A methionine sat among the isoleucines and leucines of a mostly helical site on the target, a TsetseEP domain-containing protein from Drosophila, with glutamates and aspartates close by. The binder was a nanobody, and both chains are numbered sequentially here, without an antibody scheme.

Target sequence: MWRLVLLLSILQSAYTNPITPCEKLHTVMVLEITAFTKKALNEGVELLQRVIDNAELLELSDIDRIMLEQFAEFIESRRHAVDSEELSDLLEELVELLDLEDVSQELDECENPVAKLLRQYGFDTFEKNLEKQLRTFIERTEYHVEAYLKRQYAKDSEMPTWFTEFQKENDIERKYLMFLEVLENIDC

Starting nanobody: QVQLVESGGGLVQAGASLRLSCAASGSSVNSRLGLMGWYRQAPGKQRELVAAIRSSSGRTNYADSVKGRFTISRDRAKNMVYLQMNSLKPEDTAVYYCNFVDLRVFDFKESWGQGTQVTVSS

Folding the sequences together gives this model.
């Protein structure tokens, strides 16, 4: 929600005033999460578009048609999204739309036709790529935070303690949530 | 689990109006991907979608046979869904069912009411 305002403030400061090391780290963290978010959304849009394109000749129920309408609306929303808050809201919507947080693993024989098209046209590849992108994002974050801490030596902040816990965490989805939390609470 | 209770059915003459109500309750009734709708089933026919309204956008869908005559609406605060039926015709005679669907693509879940009879005499 406040991410866009914070990003714009930091970038403007860089053009007019010297950036402190804390502000530089914050800027990099915002840029990394934004790049991850855009890439995830763009790949999601491509998947949803493939499903829509390949559903045109199928005889679908009214409910299945409504699901496809939701996909088309999502694609349109992505086309018009420009700021960080809009992108973040869309990522949350994509997560819900495709149930990405659930360890979904009931192969339901009565699975609806739209779900079957998603699986046929690359849902498993999309999930695998998303995980890979998340791991890359985490690795880049660790690199930048570690470099910052070596220079600043825990200067009256929670960052060294947070980073120790971040490195201990093995679940990449939990690491992502830890990143979002610290990003909201950074006080430079 | 969503529970649905319909009301407002009855016997009316052609050209009259009726308003059906559906009271919804349960933990997922306000799901962002929720779809509330009305279906009908005439004797000897398959159940058909009449109107639906999406929880998040408020966007509506109507069967061609009722466009311009029927209006679906929702009161989110009271968890009520309404079907205003104007210019009723004998062919609108059916049992009308309230329906809720959570439109999660991989975990599709549906709930139905018990139905309310609408009879339109000529």
């Amino acid at each position: 929600m406040w991410r866009l305002v914070l990003l714009l403030s930091i970038l403007q400061s860089a053009y007019t005033n010297p950036i402190t090391p804390c502000e530089k780290l914050h800027t990099v963290m915002v840029l990394e999460i934004t790049a991850f978010t855009k890439k995830a959304l763009n790949e999601g849009v491509e998947l949803l578009q493939r499903v829509i394109d390949n559903a045109e000749l199928l005889e679908l129920s009214d409910i299945d048609r409504i699901m496809l309408e939701q996909f088309a609306e999502f694609i349109e929303s992505r086309r018009h999204a420009v700021d960080s808050e809009e992108l973040s809201d869309l990522l949350e919507e994509l997560v819900e739309l495709l149930d990405l947080e659930d360890v979904s693993q009931e192969l339901d024989e009565c699975e609806n036709p739209v779900a079957k098209l998603l699986r046929q046209y690359g849902f498993d590849t999309f999930e695998k790529n998303l995980e890979k992108q998340l791991r890359t994002f985490i690795e880049r974050t660790e690199y930048h935070v570690e470099a910052y801490l070596k220079r600043q030596y825990a200067k009256d902040s929670e960052m060294p303690t947070w980073f120790t816990e971040f490195q201990k965490e093995n679940d990449i989805e939990r690491k992502y949530l830890m990143f979002l939390e610290v990003l909201e609470n950074i006080d430079c | 689990q969503v529970q649905l209770v319909e009301s407002g059915g009855g016997l009316v003459q052609a050209g009259a109006s009726l308003r059906l109500s559906c009271a919804a309750s349960g933990s997922s009734v306000n799901s962002r991907l929720g779809l509330m709708g009305w279906y009908r089933q005439a004797p000897g026919k398959q159940r058909e979608l009449v109107a639906a309204i999406r929880s998040s956008s408020g966007r509506t869908n109507y069967a061609d046979s009722v466009k311009g005559r029927f209006t679906i609406s929702r009161d989110r605060a009271k968890n009520m869904v309404y079907l205003q039926m104007n210019s009723l015709k004998p062919e609108d005679t059916a049992v009308y069912y309230c329906n809720f669907v959570d439109l999660r693509v991989f975990d599709f879940k549906e709930s139905w009411g018990q139905g309310t009879q609408v009879t339109v005499s000529s």

All structures were computed, and every verdict on binding is a prediction drawn from them, with nothing measured. The nanobody met the target mainly through its three variable loops, CDR1, CDR2 and CDR3. Each candidate was made by substitution in the running best, initially the starting nanobody.

With F106E, the modeled complex seemed far more loosely bound. F106, in CDR3, had nestled among the target's L98, A115, L118, R119 and F123. The candidate could not be placed reliably on the target, but burying a charge in such oily surroundings would plausibly be costly.

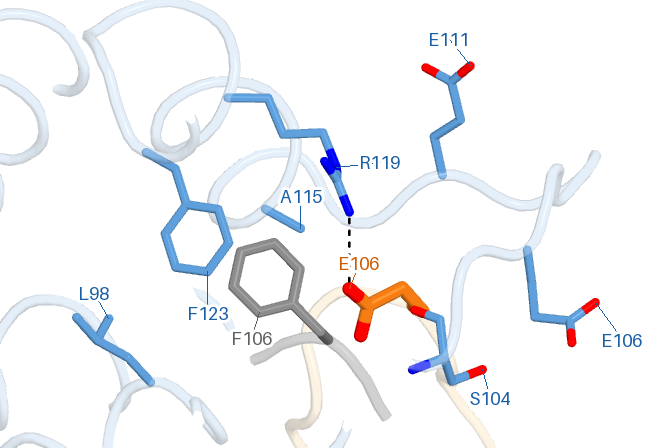
F106E is shown near target L98, A115, R119 and F123, with the old side chain gray, the new one orange and target residues blue. Here and below, any dashes link polar atoms that lie close in one sampled model; only those that persist from model to model count as bonds in the text.

Together, L33T, R59H and L103I were predicted to be strongly affinity-reducing. In CDR1, L33 had rested on target E96 and L97; in CDR2, R59 had formed a salt bridge with target E73; in CDR3, L103 had touched target M67. No dependable structure emerged, and the loss could not be assigned to any one substitution.

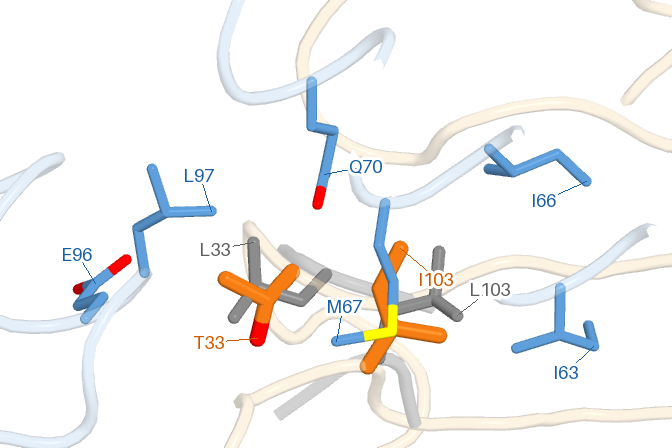
L103I and L33T are shown with target I63, I66, M67, Q70, E96 and L97.

With R54K, R59Q and F108G in place, the binder was predicted to fall far short of the running best. In CDR2, K54 kept the arginine's salt bridge to target E73 but lost E69 and Q70, while Q59 offered E73 only a hydrogen bond. In CDR3, glycine gave up the ring that had covered target I63 and M67. Although the binder's V105 picked up M67, weaker charge pairing and lost packing may both have contributed.

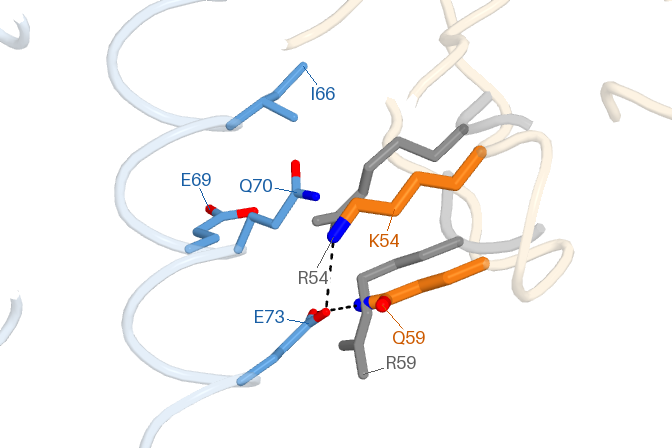
R54K and R59Q appear beside target I66, E69, Q70 and E73.

The L103A variant was expected to bind far less avidly than the running best. Alanine removed most of the side chain that had reached target M67, and the binder's placement became uncertain. Because this substitution came alone, it suggested that the leucine mattered, perhaps by seating CDR3 against the helix.

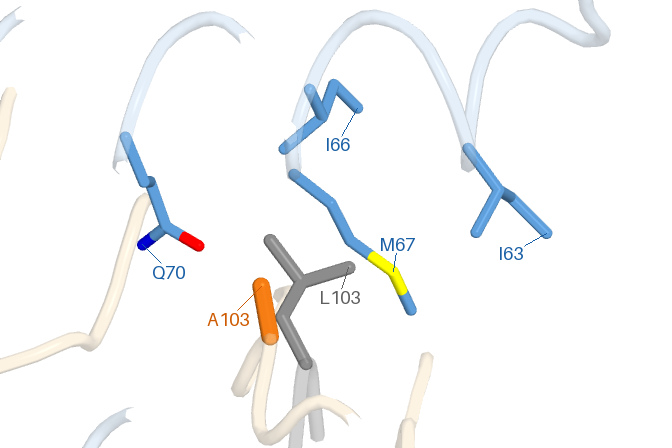
L103A is shown with target I63, I66, M67 and Q70.

With R54E, the modeled complex seemed more loosely bound. Arginine had paired with target E69 and E73; glutamate touched target I66 but put a negative charge beside those same acids, a likely source of repulsion. The binder's R59 gained a salt bridge to E69, while its N61 lost a hydrogen bond there.

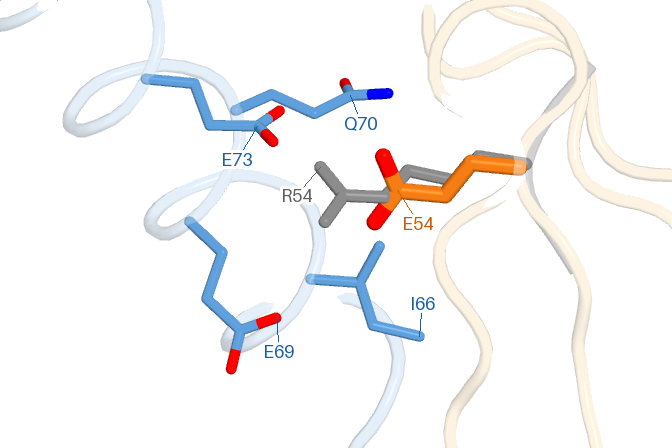
R54E appears with target I66, E69, Q70 and E73.

The prediction for R32Y was roughly affinity-neutral. R32, in CDR1, had leaned on target E93 and formed a salt bridge with E96, whereas tyrosine simply lay against E96. The binder's R104 took up a salt bridge to E96, which may have compensated. The starting nanobody remained the running best.

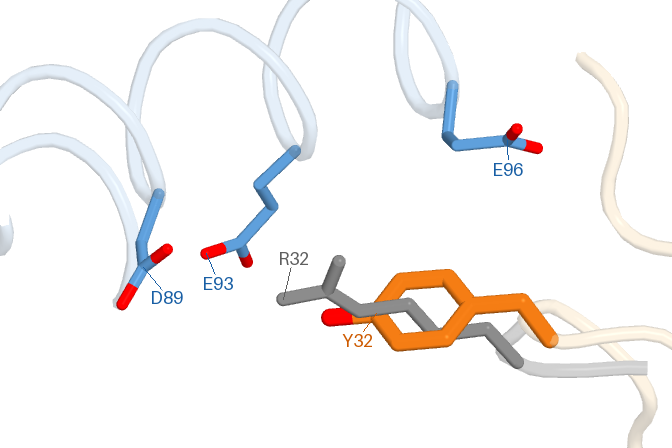
R32Y is shown near target D89, E93 and E96.

With F106L in place, the binder was predicted to underperform the running best. Leucine kept target F123 and touched D99, as the binder's R104 now did, but it lost target L98, A115, L118 and R119. Being hydrophobic was apparently not enough, and the pocket seemed to need the size and shape of the ring.

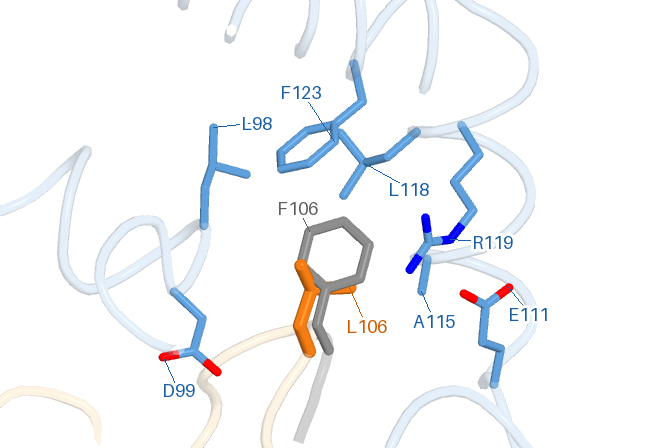
F106L appears among target L98, D99, A115, L118, R119 and F123.

The variant combining R59F, L103H and R104S was expected to bind far less avidly than the running best. It removed the charge that had paired with target E73, put a polar ring where leucine had met target M67, and shortened a CDR3 arginine that had grazed target E96 and D99. Without a trustworthy model of the complex, the cause stayed unresolved.

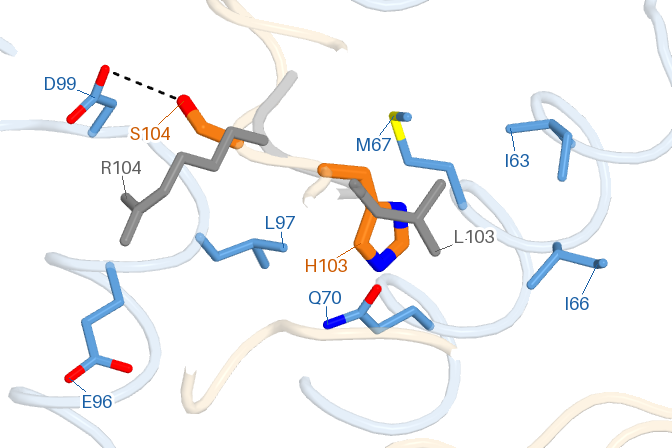
L103H and R104S are shown with target I66, M67, Q70, E96 and D99.

With L33F, S57N and R59K, the modeled complex seemed more tightly bound. F33 kept the leucine's contacts with target E96 and L97 and extended to Q70 and E93. In CDR2, N57 hydrogen-bonded to target E73, where serine had made no lasting contact, and K59 paired with E69 as well as E73, although the binder's R54 let go of E69. The backbone of binder L103 also gained a hydrogen bond to target Q70. Broader packing and new polar contacts could both have helped, and all three substitutions were carried forward.

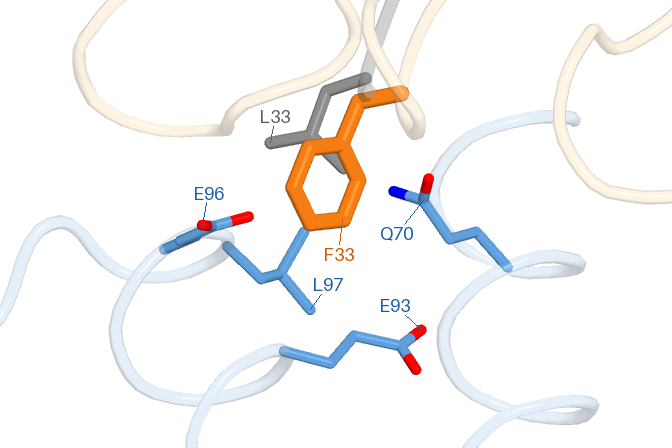
L33F appears with target Q70, E93, E96 and L97.

D107S was predicted to be affinity-enhancing. This CDR3 aspartate had no consistent partner, whereas serine hydrogen-bonded to target D99. A small neutral donor probably suited that acidic neighbor better than another negative charge did. The substitution joined the running best.

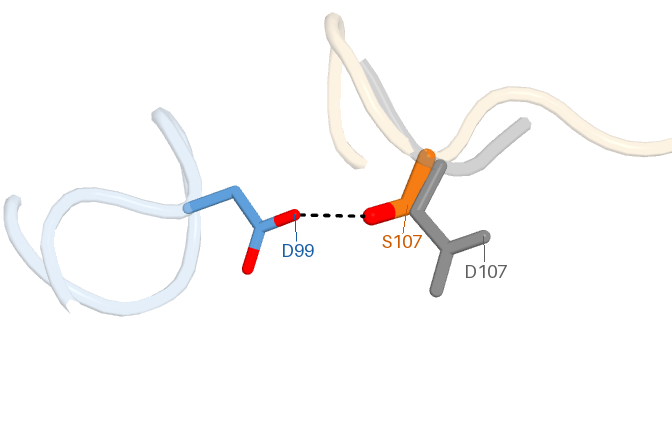
D107S is shown beside target D99.

With F33I, L35Y and K59R in place, the binder was predicted to trail the running best by a wide margin. I33 held target E96 and L97 but lost E93, and Y35, in CDR1, lay on target I66 as leucine had. The binder's R59 and R54 gained salt bridges to target E69, yet its R32, L49 and N61 came away from target E93, D62 and I66, respectively. Extra charge pairing apparently did not make up for poorer packing.

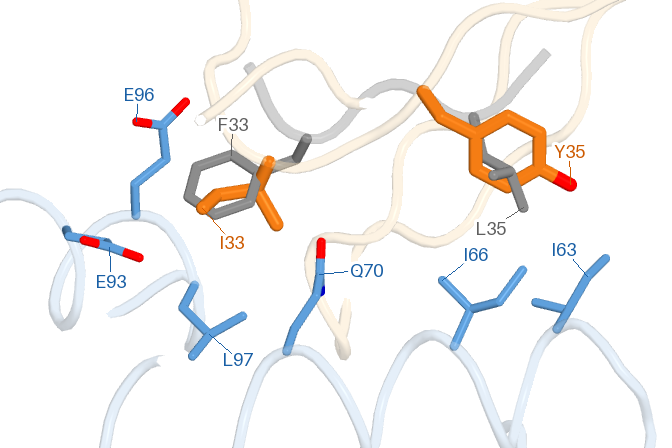
F33I and L35Y appear with target I63, I66, Q70, E93, E96 and L97.

The F33N variant was expected to bind far less avidly than the running best. Where the ring had covered target E93, E96 and L97, the small polar asparagine only brushed Q70, E96 and L97. CDR3 changed too, gaining contact with target D99 but losing backbone hydrogen bonds from L103 to target Q70 and from V105 to target L97. The ring may therefore have helped position the neighboring loop.

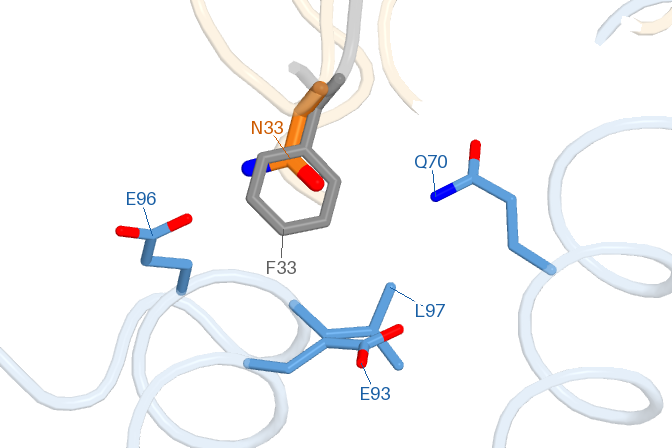
F33N is shown with target Q70, E93, E96 and L97.

With S56R, the modeled complex seemed about as tightly bound as before. Serine at this CDR2 position had no regular contact, and arginine reached target E93 to form a salt bridge. Such a bridge may only repay the cost of shedding water and immobilizing a long side chain. The substitution was not kept.

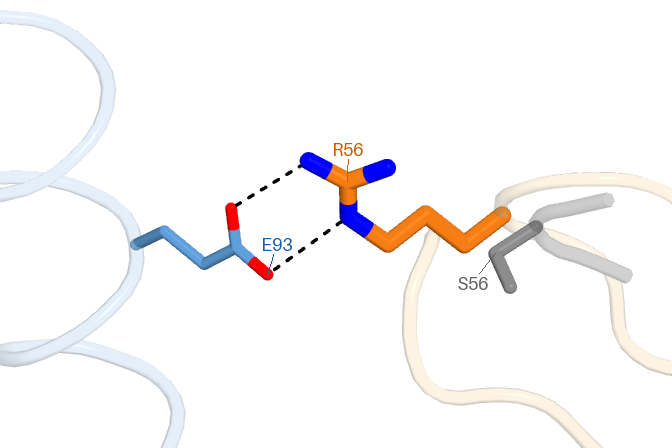
S56R appears beside target E93.

The prediction for V105P was affinity-enhancing. Proline preserved the valine's packing against target F71, V114, A115 and L118 and its backbone hydrogen bond to N112, but, having no amide hydrogen, lost the bond to L97. Nearby in CDR3, R104 gained a salt bridge to target D99, F106 also reached D99, L103 shifted from target M67 to I66, and F108 left target I63. Proline restricts the backbone and may have held the loop in a favorable shape. This candidate became the running best.

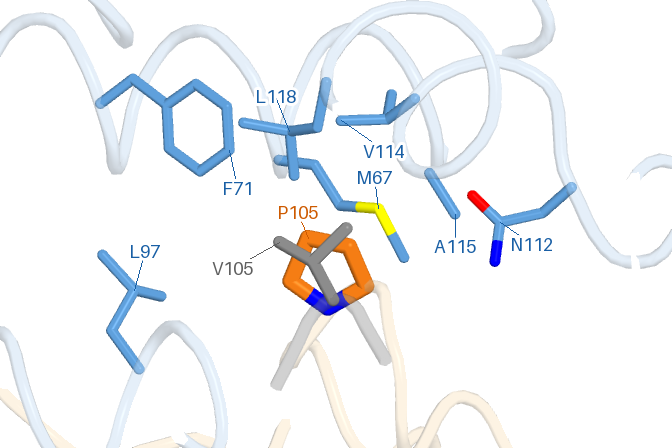
V105P is shown among target F71, L97, N112, V114, A115 and L118.

With F33L, R54L and L103A in place, the binder was predicted to underperform the running best severely. L33 no longer reached target Q70 or E93, L54 lost target I66 and the salt bridge to E73, and A103 merely skimmed target M67 and Q70. The result agreed with the earlier loss from L103A alone, though all three substitutions could have contributed.

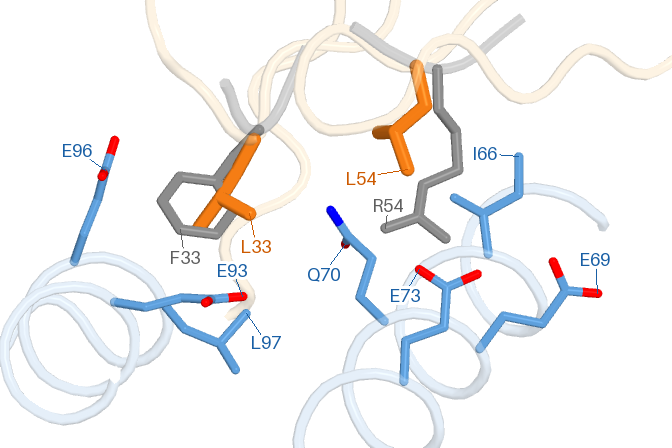
F33L and R54L appear with target I66, Q70, E73, E93, E96 and L97.

The N61Y variant was expected to bind about as well as the running best. Tyrosine kept this CDR2 position on target I66 and added packing and a hydrogen bond with E69. However, the binder's R54 left target Q70, and its N57 and K59 lost their bonds to target E73. Gains and losses seemed to cancel, and N61 stayed.

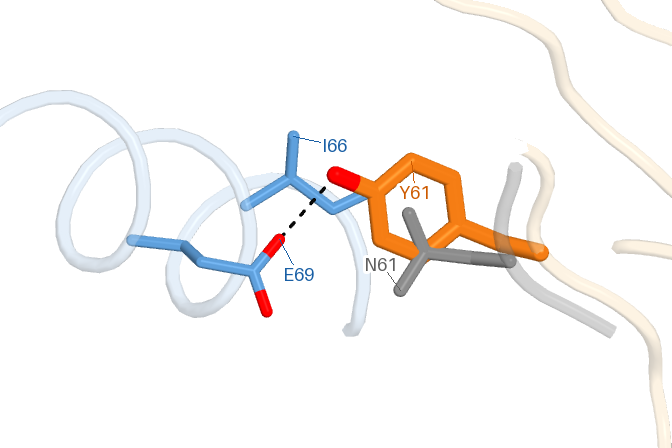
N61Y is shown beside target I66 and E69.

With F33L, L103I and F106W, the modeled complex seemed far more loosely bound. L33 again lost target Q70 and E93, while I103 kept the backbone bond to target Q70 but left I66. W106 retained much of the pocket and hydrogen-bonded to the backbone of target L98, gaining L107 while losing Q105 and R119. CDR2 also lost contacts with target Q70 and E73. The effect of tryptophan itself could not be separated from the rest.

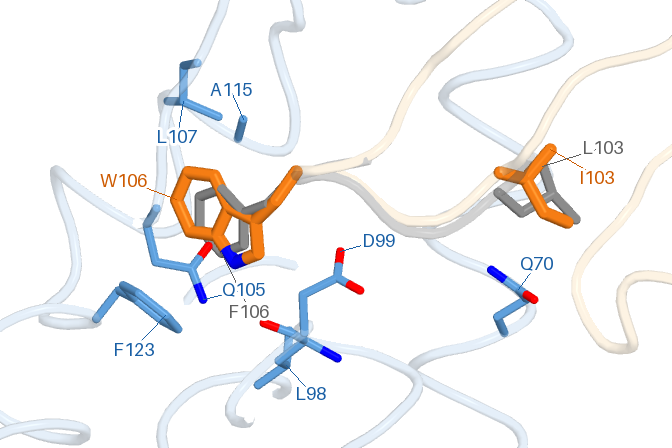
F106W and L103I appear with target Q70, L98, D99, Q105, L107, A115 and F123.

The overall best design carried L33F, S57N, R59K, V105P and D107S. It was predicted to bind far better than the starting nanobody, and its interface was modeled with confidence.

Final nanobody: QVQLVESGGGLVQAGASLRLSCAASGSSVNSRFGLMGWYRQAPGKQRELVAAIRSSNGKTNYADSVKGRFTISRDRAKNMVYLQMNSLKPEDTAVYYCNFVDLRPFSFKESWGQGTQVTVSS

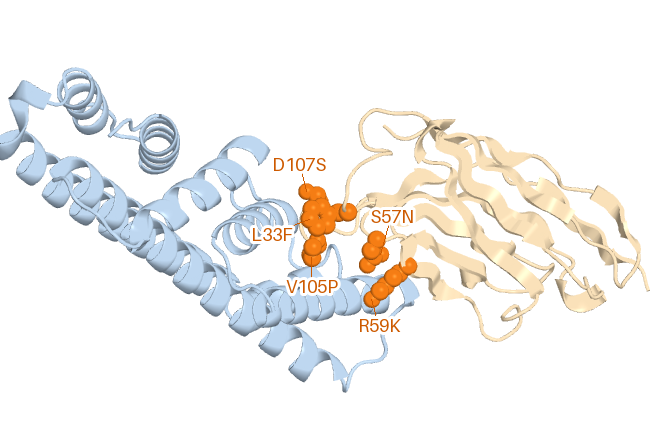
The whole final complex is shown with the target pale blue, the binder pale orange and the side chains that differ from the start as orange spheres.

Taken together, the predictions favored well-fitted hydrophobic side chains at the heart of the binder's interface: phenylalanine at 106 for the pocket around target L98, L118 and F123, leucine at 103 beside target I66 and M67, proline at 105 against target F71 and V114, and phenylalanine at 33 across target E93, E96 and L97. Around these they favored positive charges and hydrogen-bond donors facing the target's acids, with R54, N57 and K59 at E73, and R104 and S107 at D99, although N57, K59 and R104 were never tested alone. Added polar contacts at binder positions 56 and 61 brought no clear predicted gain. The choices to avoid were a negative charge at 54, 106 or 107 and a smaller side chain at 33, 103 or 106.